The binder covers a patch on a cupin domain-containing protein from Minwuia, made up of a largely hydrophobic helical stretch and the more polar strands and loops beside it. The binder is a nanobody, numbered sequentially along its chain rather than by an antibody scheme. All structures and binding effects here are computed, not measured.

Target sequence: MAMTEHARATADACYMIDTGAQRFRAHDTADFWPKMMAGEIEGEALVSFFRMESDFPHWEMHPEGDELFVLHSGEIKVVLEQDGAETVFRLKARQTCVIPRGAWHFAYCVAPGDLTVITFGEGTQHRAVDGAPGTAA

Starting nanobody: QVQLVESGGALVQPGGSLRLSCAASGFTYDSYLYRWYRQAPGKEREWVAGMLTWLDMTSYEDSVKGRFTISRDDARNTVYLQMNSLKPEDTAVYYCNVKNTGNYWGQGTQVTVSS

Folding the sequences together gives this model.
Amino acid sequence: MAMTEHARATADACYMIDTGAQRFRAHDTADFWPKMMAGEIEGEALVSFFRMESDFPHWEMHPEGDELFVLHSGEIKVVLEQDGAETVFRLKARQTCVIPRGAWHFAYCVAPGDLTVITFGEGTQHRAVDGAPGTAA
Amino acid sequence: QVQLVESGGALVQPGGSLRLSCAASGFTYDSYLYRWYRQAPGKEREWVAGMLTWLDMTSYEDSVKGRFTISRDDARNTVYLQMNSLKPEDTAVYYCNVKNTGNYWGQGTQVTVSS
């Protein structure tokens, strides 16, 4: 299926990186998860584009790969939890960070902005947010 | 070790109902994607239904939509396929598929719809 436009709005597209075929596979944002359920998605890493206007809804952990954040505008506060240790840092516009495989992570929206996330997401786990992560004395 | 065990397949008449079960054990991490597939004799295996746990989403192949329901019992770590208004074309071996830190398959359970 050929693309009808060379440029896509970030709200409308996400991309799977298919390392075996050496391809970026474009998907409509609205169709991605239904296609994933139907077994129609190929590739190992997902490139997603978010407008951040609120805190992350859950903790996440990717046991089989890293995740890269690229913040284009705004500011977030990232909380990492790994091996019983907590790391807290701010990510500001035009900064990046790697979320290591196996680390639980959560982020507060300090100022609204645009975030690109590249995730090796095999086996991803979610956990409810209890209390106020990253604020313990 | 990881195991998926399907059960509930049977011979039923057209218009009947069955509930298939898939008991999962041996996983280190919670599964995030549950699927049912089926394979009729002489045909390729086809997707039937899927469920994403963290988005509370389900999806169905068009020919089963409205008749089949995928669900999960977290306490029993068991996935179900409720099949209503069964038709002869639903005759197949049904396979459970679970996505976790790998892609796992059960051995299958036979469903036969015949008068």
């Amino acid at each position: 299926m050929a693309m009808t436009e060379h440029a896509r709005a970030t709200a409308d597209a996400c991309y799977m990186i298919d390392t075996g075929a050496q391809r970026f596979r474009a998907h409509d944002t609205a169709d991605f998860w239904p296609k994933m359920m139907a077994g129609e998605i190929e590739g190992e890493a997902l490139v997603s584009f978010f407008r951040m206007e609120s805190d992350f809804p859950h903790w996440e952990m990717h046991p089989e790969g890293d995740e890269l954040f690229v913040l284009h505008s705004g500011e977030i506060k990232v909380v990492l939890e790994q091996d019983g240790a907590e790391t807290v840092f701010r990510l500001k516009a035009r900064q990046t960070c790697v979320i290591p495989r196996g680390a639980w992570h959560f982020a507060y929206c300090v100022a609204p902005g645009d975030l690109t996330v590249i995730t090796f997401g095999e086996g991803t786990q979610h956990r409810a947010v209890d209390g106020a992560p990253g604020t313990a004395a | 070790q990881v195991q998926l065990v399907e059960s509930g397949g049977a011979l039923v008449q057209p218009g009947g109902s069955l509930r298939l079960s898939c008991a999962a054990s041996g996983f280190t991490y919670d599964s995030y994607l549950y699927r049912w597939y089926r394979q009729a004799p002489g045909k390729e295996r086809e997707w039937v239904a899927g469920m994403l746990t963290w988005l509370d989403m389900t999806s169905y192949e068009d020919s089963v939509k409205g008749r089949f329901t995928i669900s999960r019992d977290d306490a029993r770590n068991t996935v179900y396929l409720q099949m209503n208004s069964l038709k002869p074309e639903d005759t197949a071996v049904y396979y459970c598929n679970v996505k976790n830190t790998g892609n796992y398959w059960g051995q299958g359970t036979q469903v036969t719809v015949s008068s």

Every change is made in the nanobody. Each candidate is built from, and compared with, the best design so far.

## Candidate 1

Problem: In CDR1, D30 hydrogen-bonds through its backbone to target Q125. In CDR2, W54 lies against target W33 and H126, and S59 against target M37. What do D30Q, W54Q and S59M do?

Solution: Predicted affinity decreases sharply, and no reliable binding arrangement emerges. Losing the broad tryptophan ring may contribute, but the changes cannot be separated.

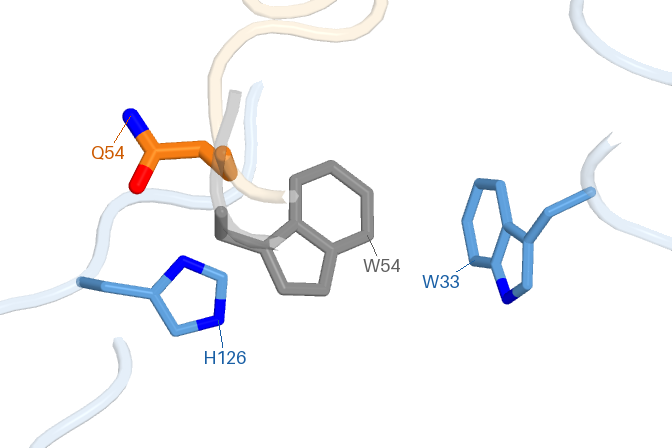
W54Q beside target W33 and H126, with the old side chain gray, the new one orange and target residues blue. Only one of the repeated predictions is pictured each time, with dashes for its possible hydrogen bonds; only those that persist from model to model count as bonds in the text.

## Candidate 2

Problem: Y32 rests on target G123, L52 on target W33 and M37, and T58 grazes M37. The backbone of G102, in CDR3, bonds to target E122. How do Y32F, L52F, T58P and G102D fare?

Solution: The candidate is inferior by the score. F52 keeps its partners, but F32, P58 and D102 make no lasting contact. Aspartate may be unwelcome near the acidic E122.

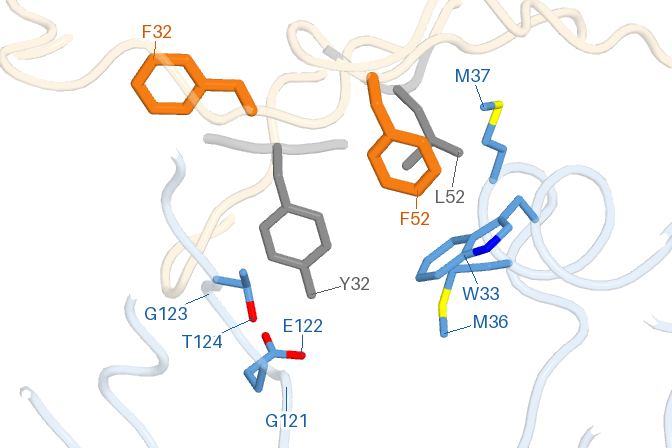
L52F and Y32F with target W33, M37 and G123.

## Candidate 3

Problem: G50, M51 and T58 in CDR2 only brush target M37. What follows from G50F, M51G and T58F?

Solution: The set is expected to reduce affinity greatly, and the complex cannot be placed with confidence. A ring replacing glycine may crowd the helix, and removing methionine may loosen the nanobody's fold.

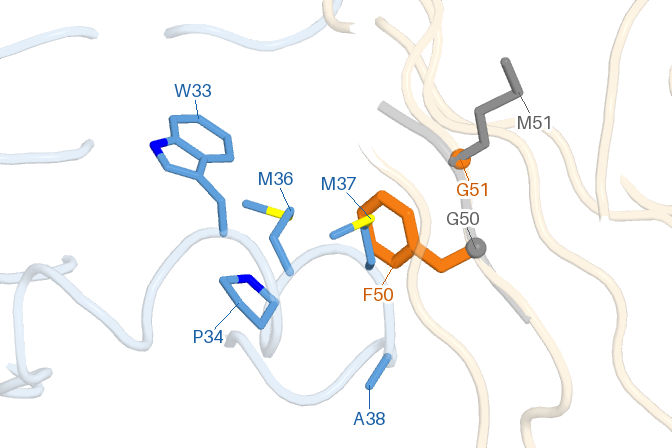
G50F and M51G laid onto the earlier pose, near target M37 and A38.

## Candidate 4

Problem: L52 contacts target W33 and M37, S59 contacts M37, and K99 in CDR3 forms a salt bridge with target E122. What is the effect of L52V, S59D and K99Q?

Solution: Predicted affinity increases, and all three changes are carried forward. V52 and D59 keep the same partners, while Q99 gives up the salt bridge and just reaches target M36. Binder R35 now packs against M37, and binder Y32 against target T124. The smaller valine may let the helix settle closer, though no change is tested alone.

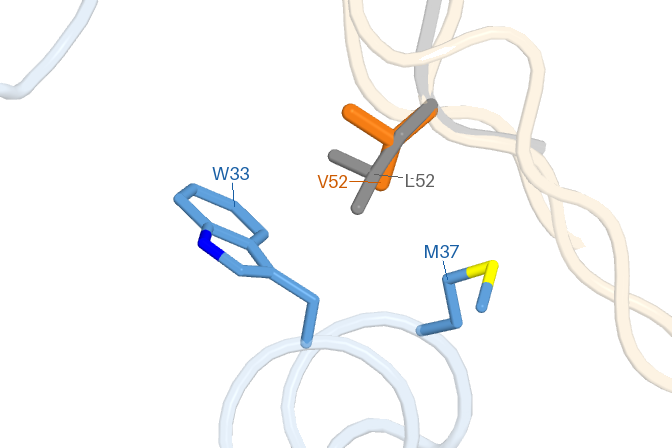
L52V with target W33 and M37.

## Candidate 5

Problem: Y29 in CDR1 spans target M61, P63 and Q125, D30 bonds to Q125, and V52 meets target W33 and M37. Do Y29K, D30T and V52I help or hurt?

Solution: They are expected to reduce affinity. I52 keeps its contacts, but K29 holds only Q125 and T30 loses the hydrogen bond. Lysine probably cannot cover methionine and proline as a flat ring does.

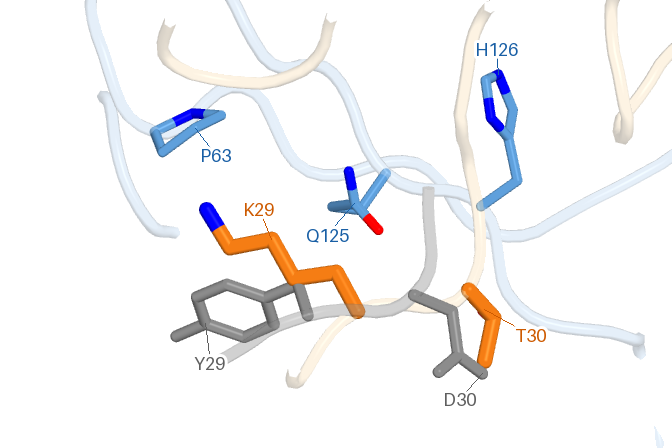
Y29K and D30T near target P63, Q125 and H126, with the old binder laid onto the new pose.

## Candidate 6

Problem: Y29 covers target M61, P63 and Q125, and Y32 covers target G123 and T124. L55 and M57 in CDR2 touch target W33, with M57 also reaching P34 and M37. What about Y29I, Y32I, L55V and M57D?

Solution: The result is far inferior by the score, with no dependable pose. Several side chains shrink at once, and D57 would bring a charge onto the hydrophobic helix, which is probably costly.

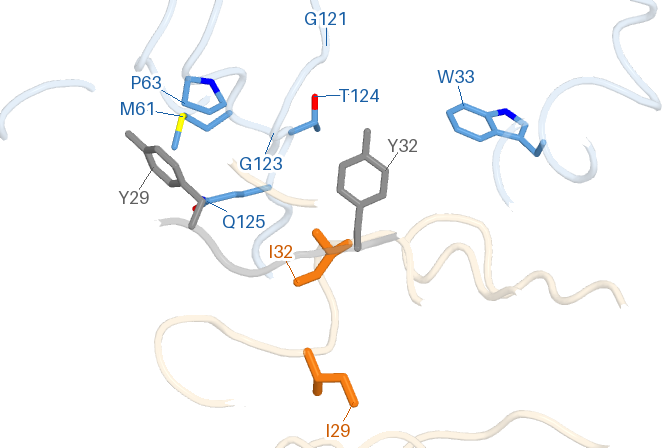
Y32I and Y29I with target M61, P63, G123 and Q125.

## Candidate 7

Problem: R35 hydrogen-bonds to the backbone of target M36 and M37. In CDR3, N100 skims target E122 and G123, and T101 touches target E64. How do R35I, N100Y and T101I compare?

Solution: Predicted affinity decreases steeply, and the binding geometry is uncertain. Isoleucine's side chain cannot replace arginine's hydrogen bonds, a plausible cause.

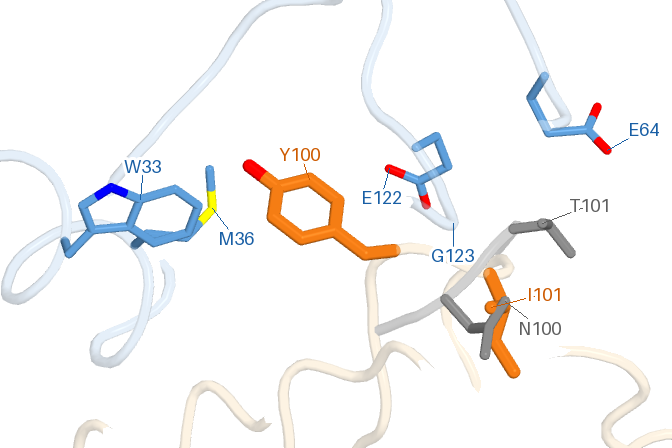
N100Y and T101I laid onto the earlier pose, near target E64, E122 and G123.

## Candidate 8

Problem: Binder L33 sits on target M36 and M37. N100 skims target E122 and G123, T101 touches target E64, and G102 bonds to E122. What comes of L33M, N100L, T101D and G102T?

Solution: This combination is expected to reduce affinity greatly. M33 adds contact with target W33 and L100 makes a backbone bond to G123, but D101 lies near E64, where like charges probably repel. T102 loses the bond to E122, and binder Y29 leaves target M61 and P63.

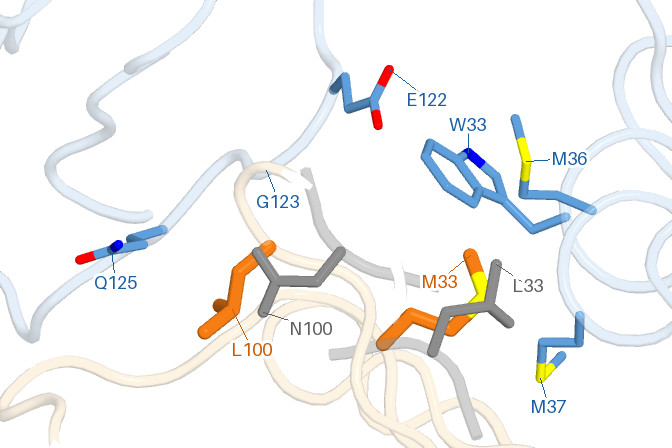
L33M and N100L with target W33, M36, M37 and G123.

## Candidate 9

Problem: Y32 rests on target G123 and T124, T58 grazes target M37, and D59 packs against it. Where do Y32F, T58G and D59E lead?

Solution: Predicted affinity decreases. F32 contacts target E122 and G123, and E59 adds target P34, but binder M57 comes off the helix altogether. A flexible glycine next door may unsettle it.

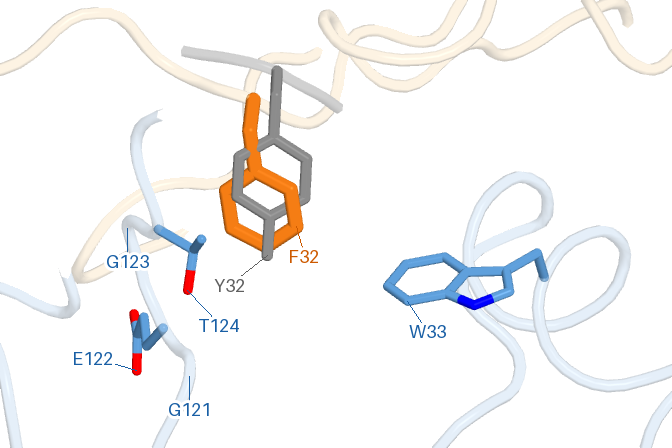
Y32F with target E122, G123 and T124.

## Candidate 10

Problem: T58 and D59 lie by target M37, and Q99 just reaches target M36. What do T58Q, D59P and Q99E bring?

Solution: By the score, the candidate is far inferior. P59 contacts target P34 and M37, while Q58 and E99 find no stable partner. The nanobody shifts, and its Y29 loses target M61 and P63. Proline may distort the backbone, though the contacts leave the cause unclear.

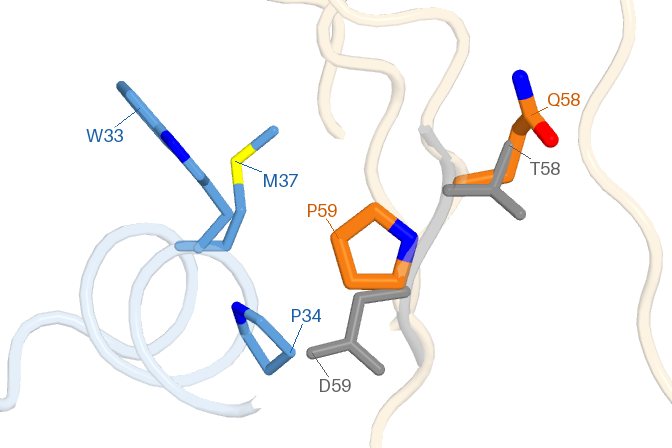
D59P and T58Q near target P34 and M37, with the old binder laid onto the new pose.

## Candidate 11

Problem: D30 bonds to target Q125, Y32 rests on target G123 and T124, N100 skims target E122 and G123, and T101 touches target E64. How do D30A, Y32E, N100S and T101I perform?

Solution: The candidate is superior by the score, and all four changes are kept. E32 packs against target Q125 and H126 and hydrogen-bonds to H126, including its backbone. I101 reaches target P63 as well as E64. A30 retains the backbone bond, which needs no particular side chain, and S100 remains peripheral. The new polar bonds and added hydrophobic contact may both contribute.

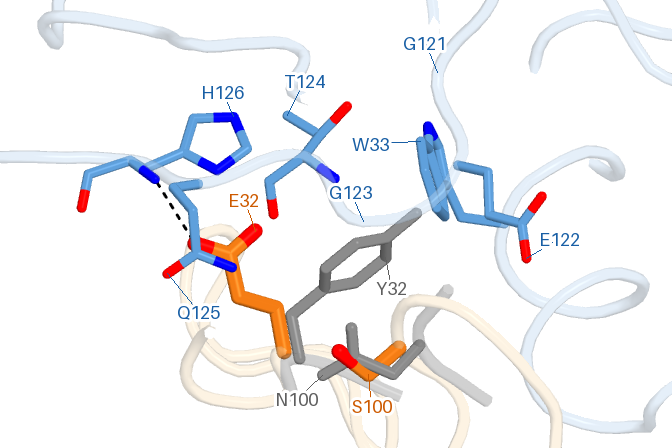
Y32E and N100S with target G123, Q125 and H126.

## Candidate 12

Problem: Y29 spans target M61, P63 and Q125, binder L33 sits on target M36 and M37, and L55 touches target W33. What happens with Y29R, L33I and L55I?

Solution: Predicted affinity decreases greatly. R29 and I55 make no sustained contact, I33 keeps only M37, and binder E32 loses its bonds to target H126. Isoleucine branches nearer the backbone than leucine and may fit the helix less well.

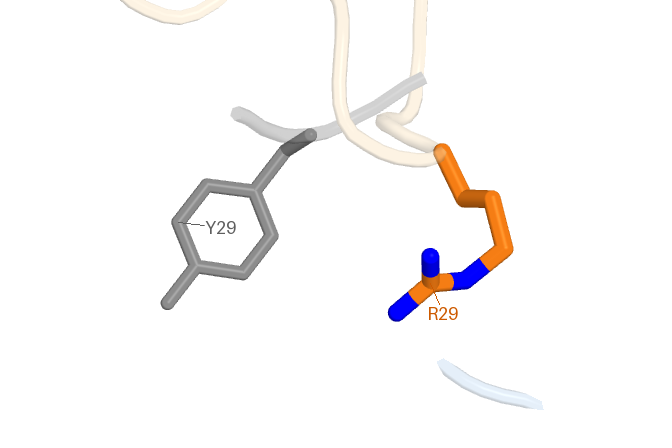
Y29R with the old binder laid onto the new pose and no target residue near enough to draw.

## Candidate 13

Problem: G50 brushes target M37, V52 meets target W33 and M37, and D59 contacts M37. What is the outcome of G50S, V52A and D59Q?

Solution: These changes are expected to reduce affinity substantially. S50 bonds to the M37 backbone and Q59 adds target P34, but A52 seems too short to reach W33. Binder Y29 also loses target P63, and A30 its bond to target Q125, so local gains may come at the expense of the overall fit.

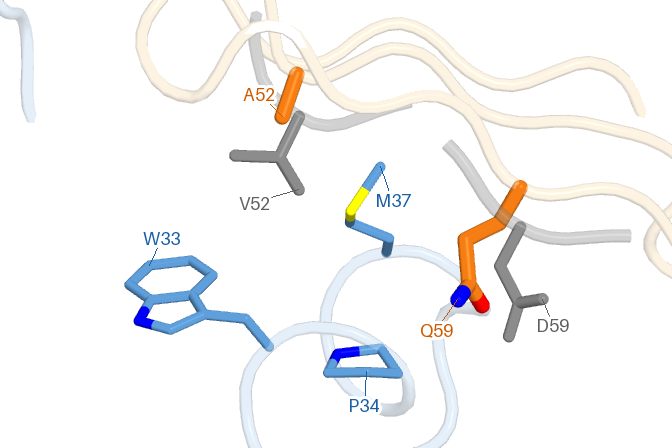
D59Q and V52A with target W33, P34 and M37.

## Candidate 14

Problem: E32 bonds to target H126, V52 meets target W33 and M37, and I101 covers target P63 and E64. How do E32H, V52F and I101H rank?

Solution: They are far inferior by the score. H32 has no steady partner and H101 loses P63. F52 keeps its contacts, but binder W54 leaves target W33, as in candidate 2, suggesting that a ring at 52 crowds it.

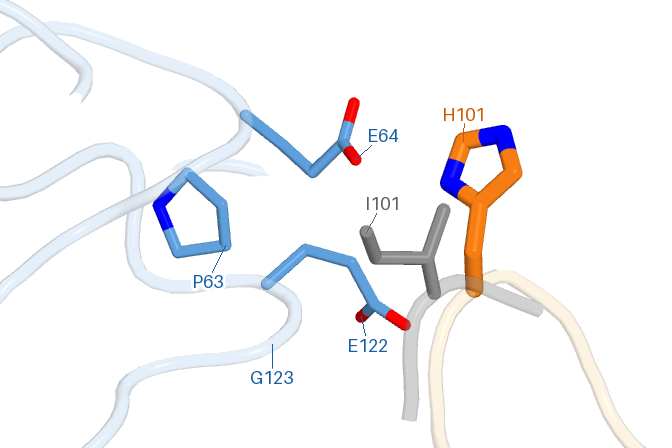
I101H with target P63 and E64.

## Candidate 15

Problem: Y29 spans target M61, P63 and Q125, A30 bonds to Q125, and G50 brushes target M37. What do Y29R, A30V and G50R yield?

Solution: Predicted affinity decreases sharply, with no trustworthy complex. Both arginines would put a charge near methionine, and position 50 may lack the room.

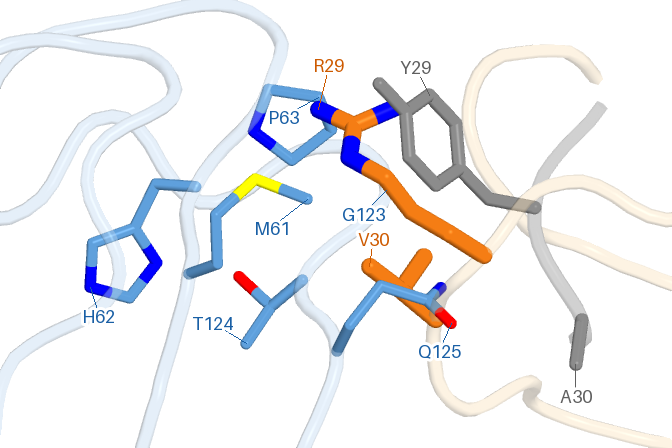
Y29R and A30V laid onto the earlier pose, near target M61, P63 and Q125.

## Candidate 16

Problem: Y29 covers target M61, P63 and Q125, while the backbones of A30 and G102 bond to target Q125 and E122, respectively. What results from Y29F, A30R and G102P?

Solution: The trio is expected to reduce affinity greatly. F29 and R30 disengage, and binder E32 loses its bonds to target H126. P102 only skims E122, perhaps because proline has no backbone NH to donate. The role of tyrosine's hydroxyl remains unresolved.

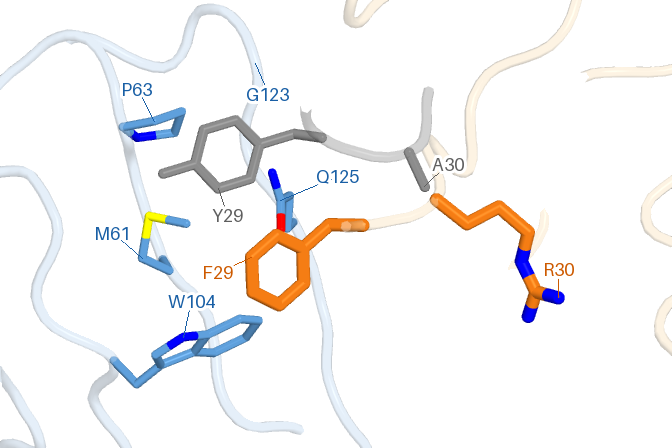
Y29F and A30R with target M61, P63 and Q125.

## Candidate 17

Problem: R35 bonds to the backbone of target M36 and M37 and touches target G39. V52 meets target W33 and M37, and G102 bonds to target E122. How do R35F, V52T and G102H fare?

Solution: The candidate is far inferior by the score and has no convincing pose. As in candidate 7, losing arginine's hydrogen bonds is a likely contributor.

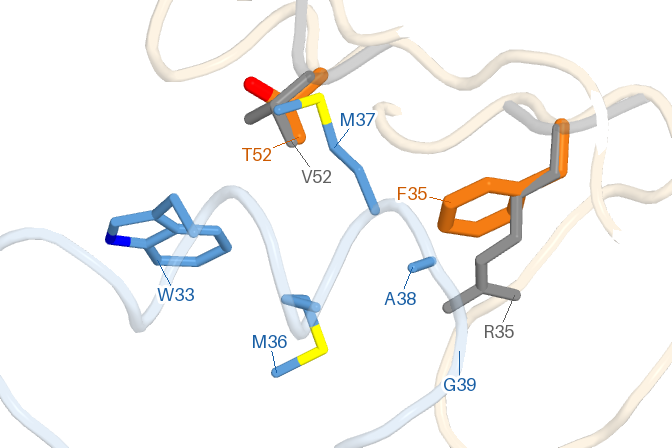
R35F and V52T laid onto the earlier pose, near target W33, M36, M37 and G39.

## What the target wants

Candidate 11 is the best design overall, combining D30A, Y32E, L52V, S59D, K99Q, N100S and T101I. It is far superior to the start by the score, and its interface is predicted with confidence.

Final nanobody: QVQLVESGGALVQPGGSLRLSCAASGFTYASELYRWYRQAPGKEREWVAGMVTWLDMTDYEDSVKGRFTISRDDARNTVYLQMNSLKPEDTAVYYCNVQSIGNYWGQGTQVTVSS

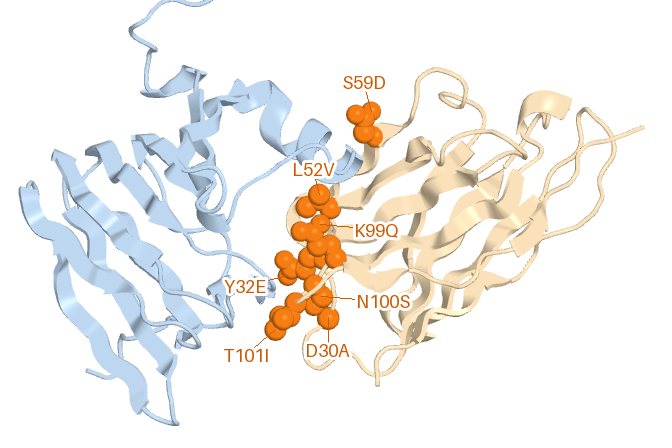
The final complex, with the target pale blue, the binder pale orange and side chains that differ from the start as orange spheres.

Because changes always come in groups, advice on single positions is inference. Around target W33 and M37, the predictions favor hydrophobic cover from binder L33, framework W47, a compact V52, W54, L55 and M57, with R35 bonding to the target backbone.

On the neighboring strands and loops, they favor tyrosine at binder position 29 over target M61 and P63, glutamate at 32 for target H126, and isoleucine at 101 against target P63 and E64. Small residues at 30 and 102 accompany backbone bonds to target Q125 and E122, while the salt bridge from binder 99 appears dispensable.

The predictions disfavor replacing binder Y29, R35, G50 or G102, placing a ring at 52, and putting an acid at 57 or 101.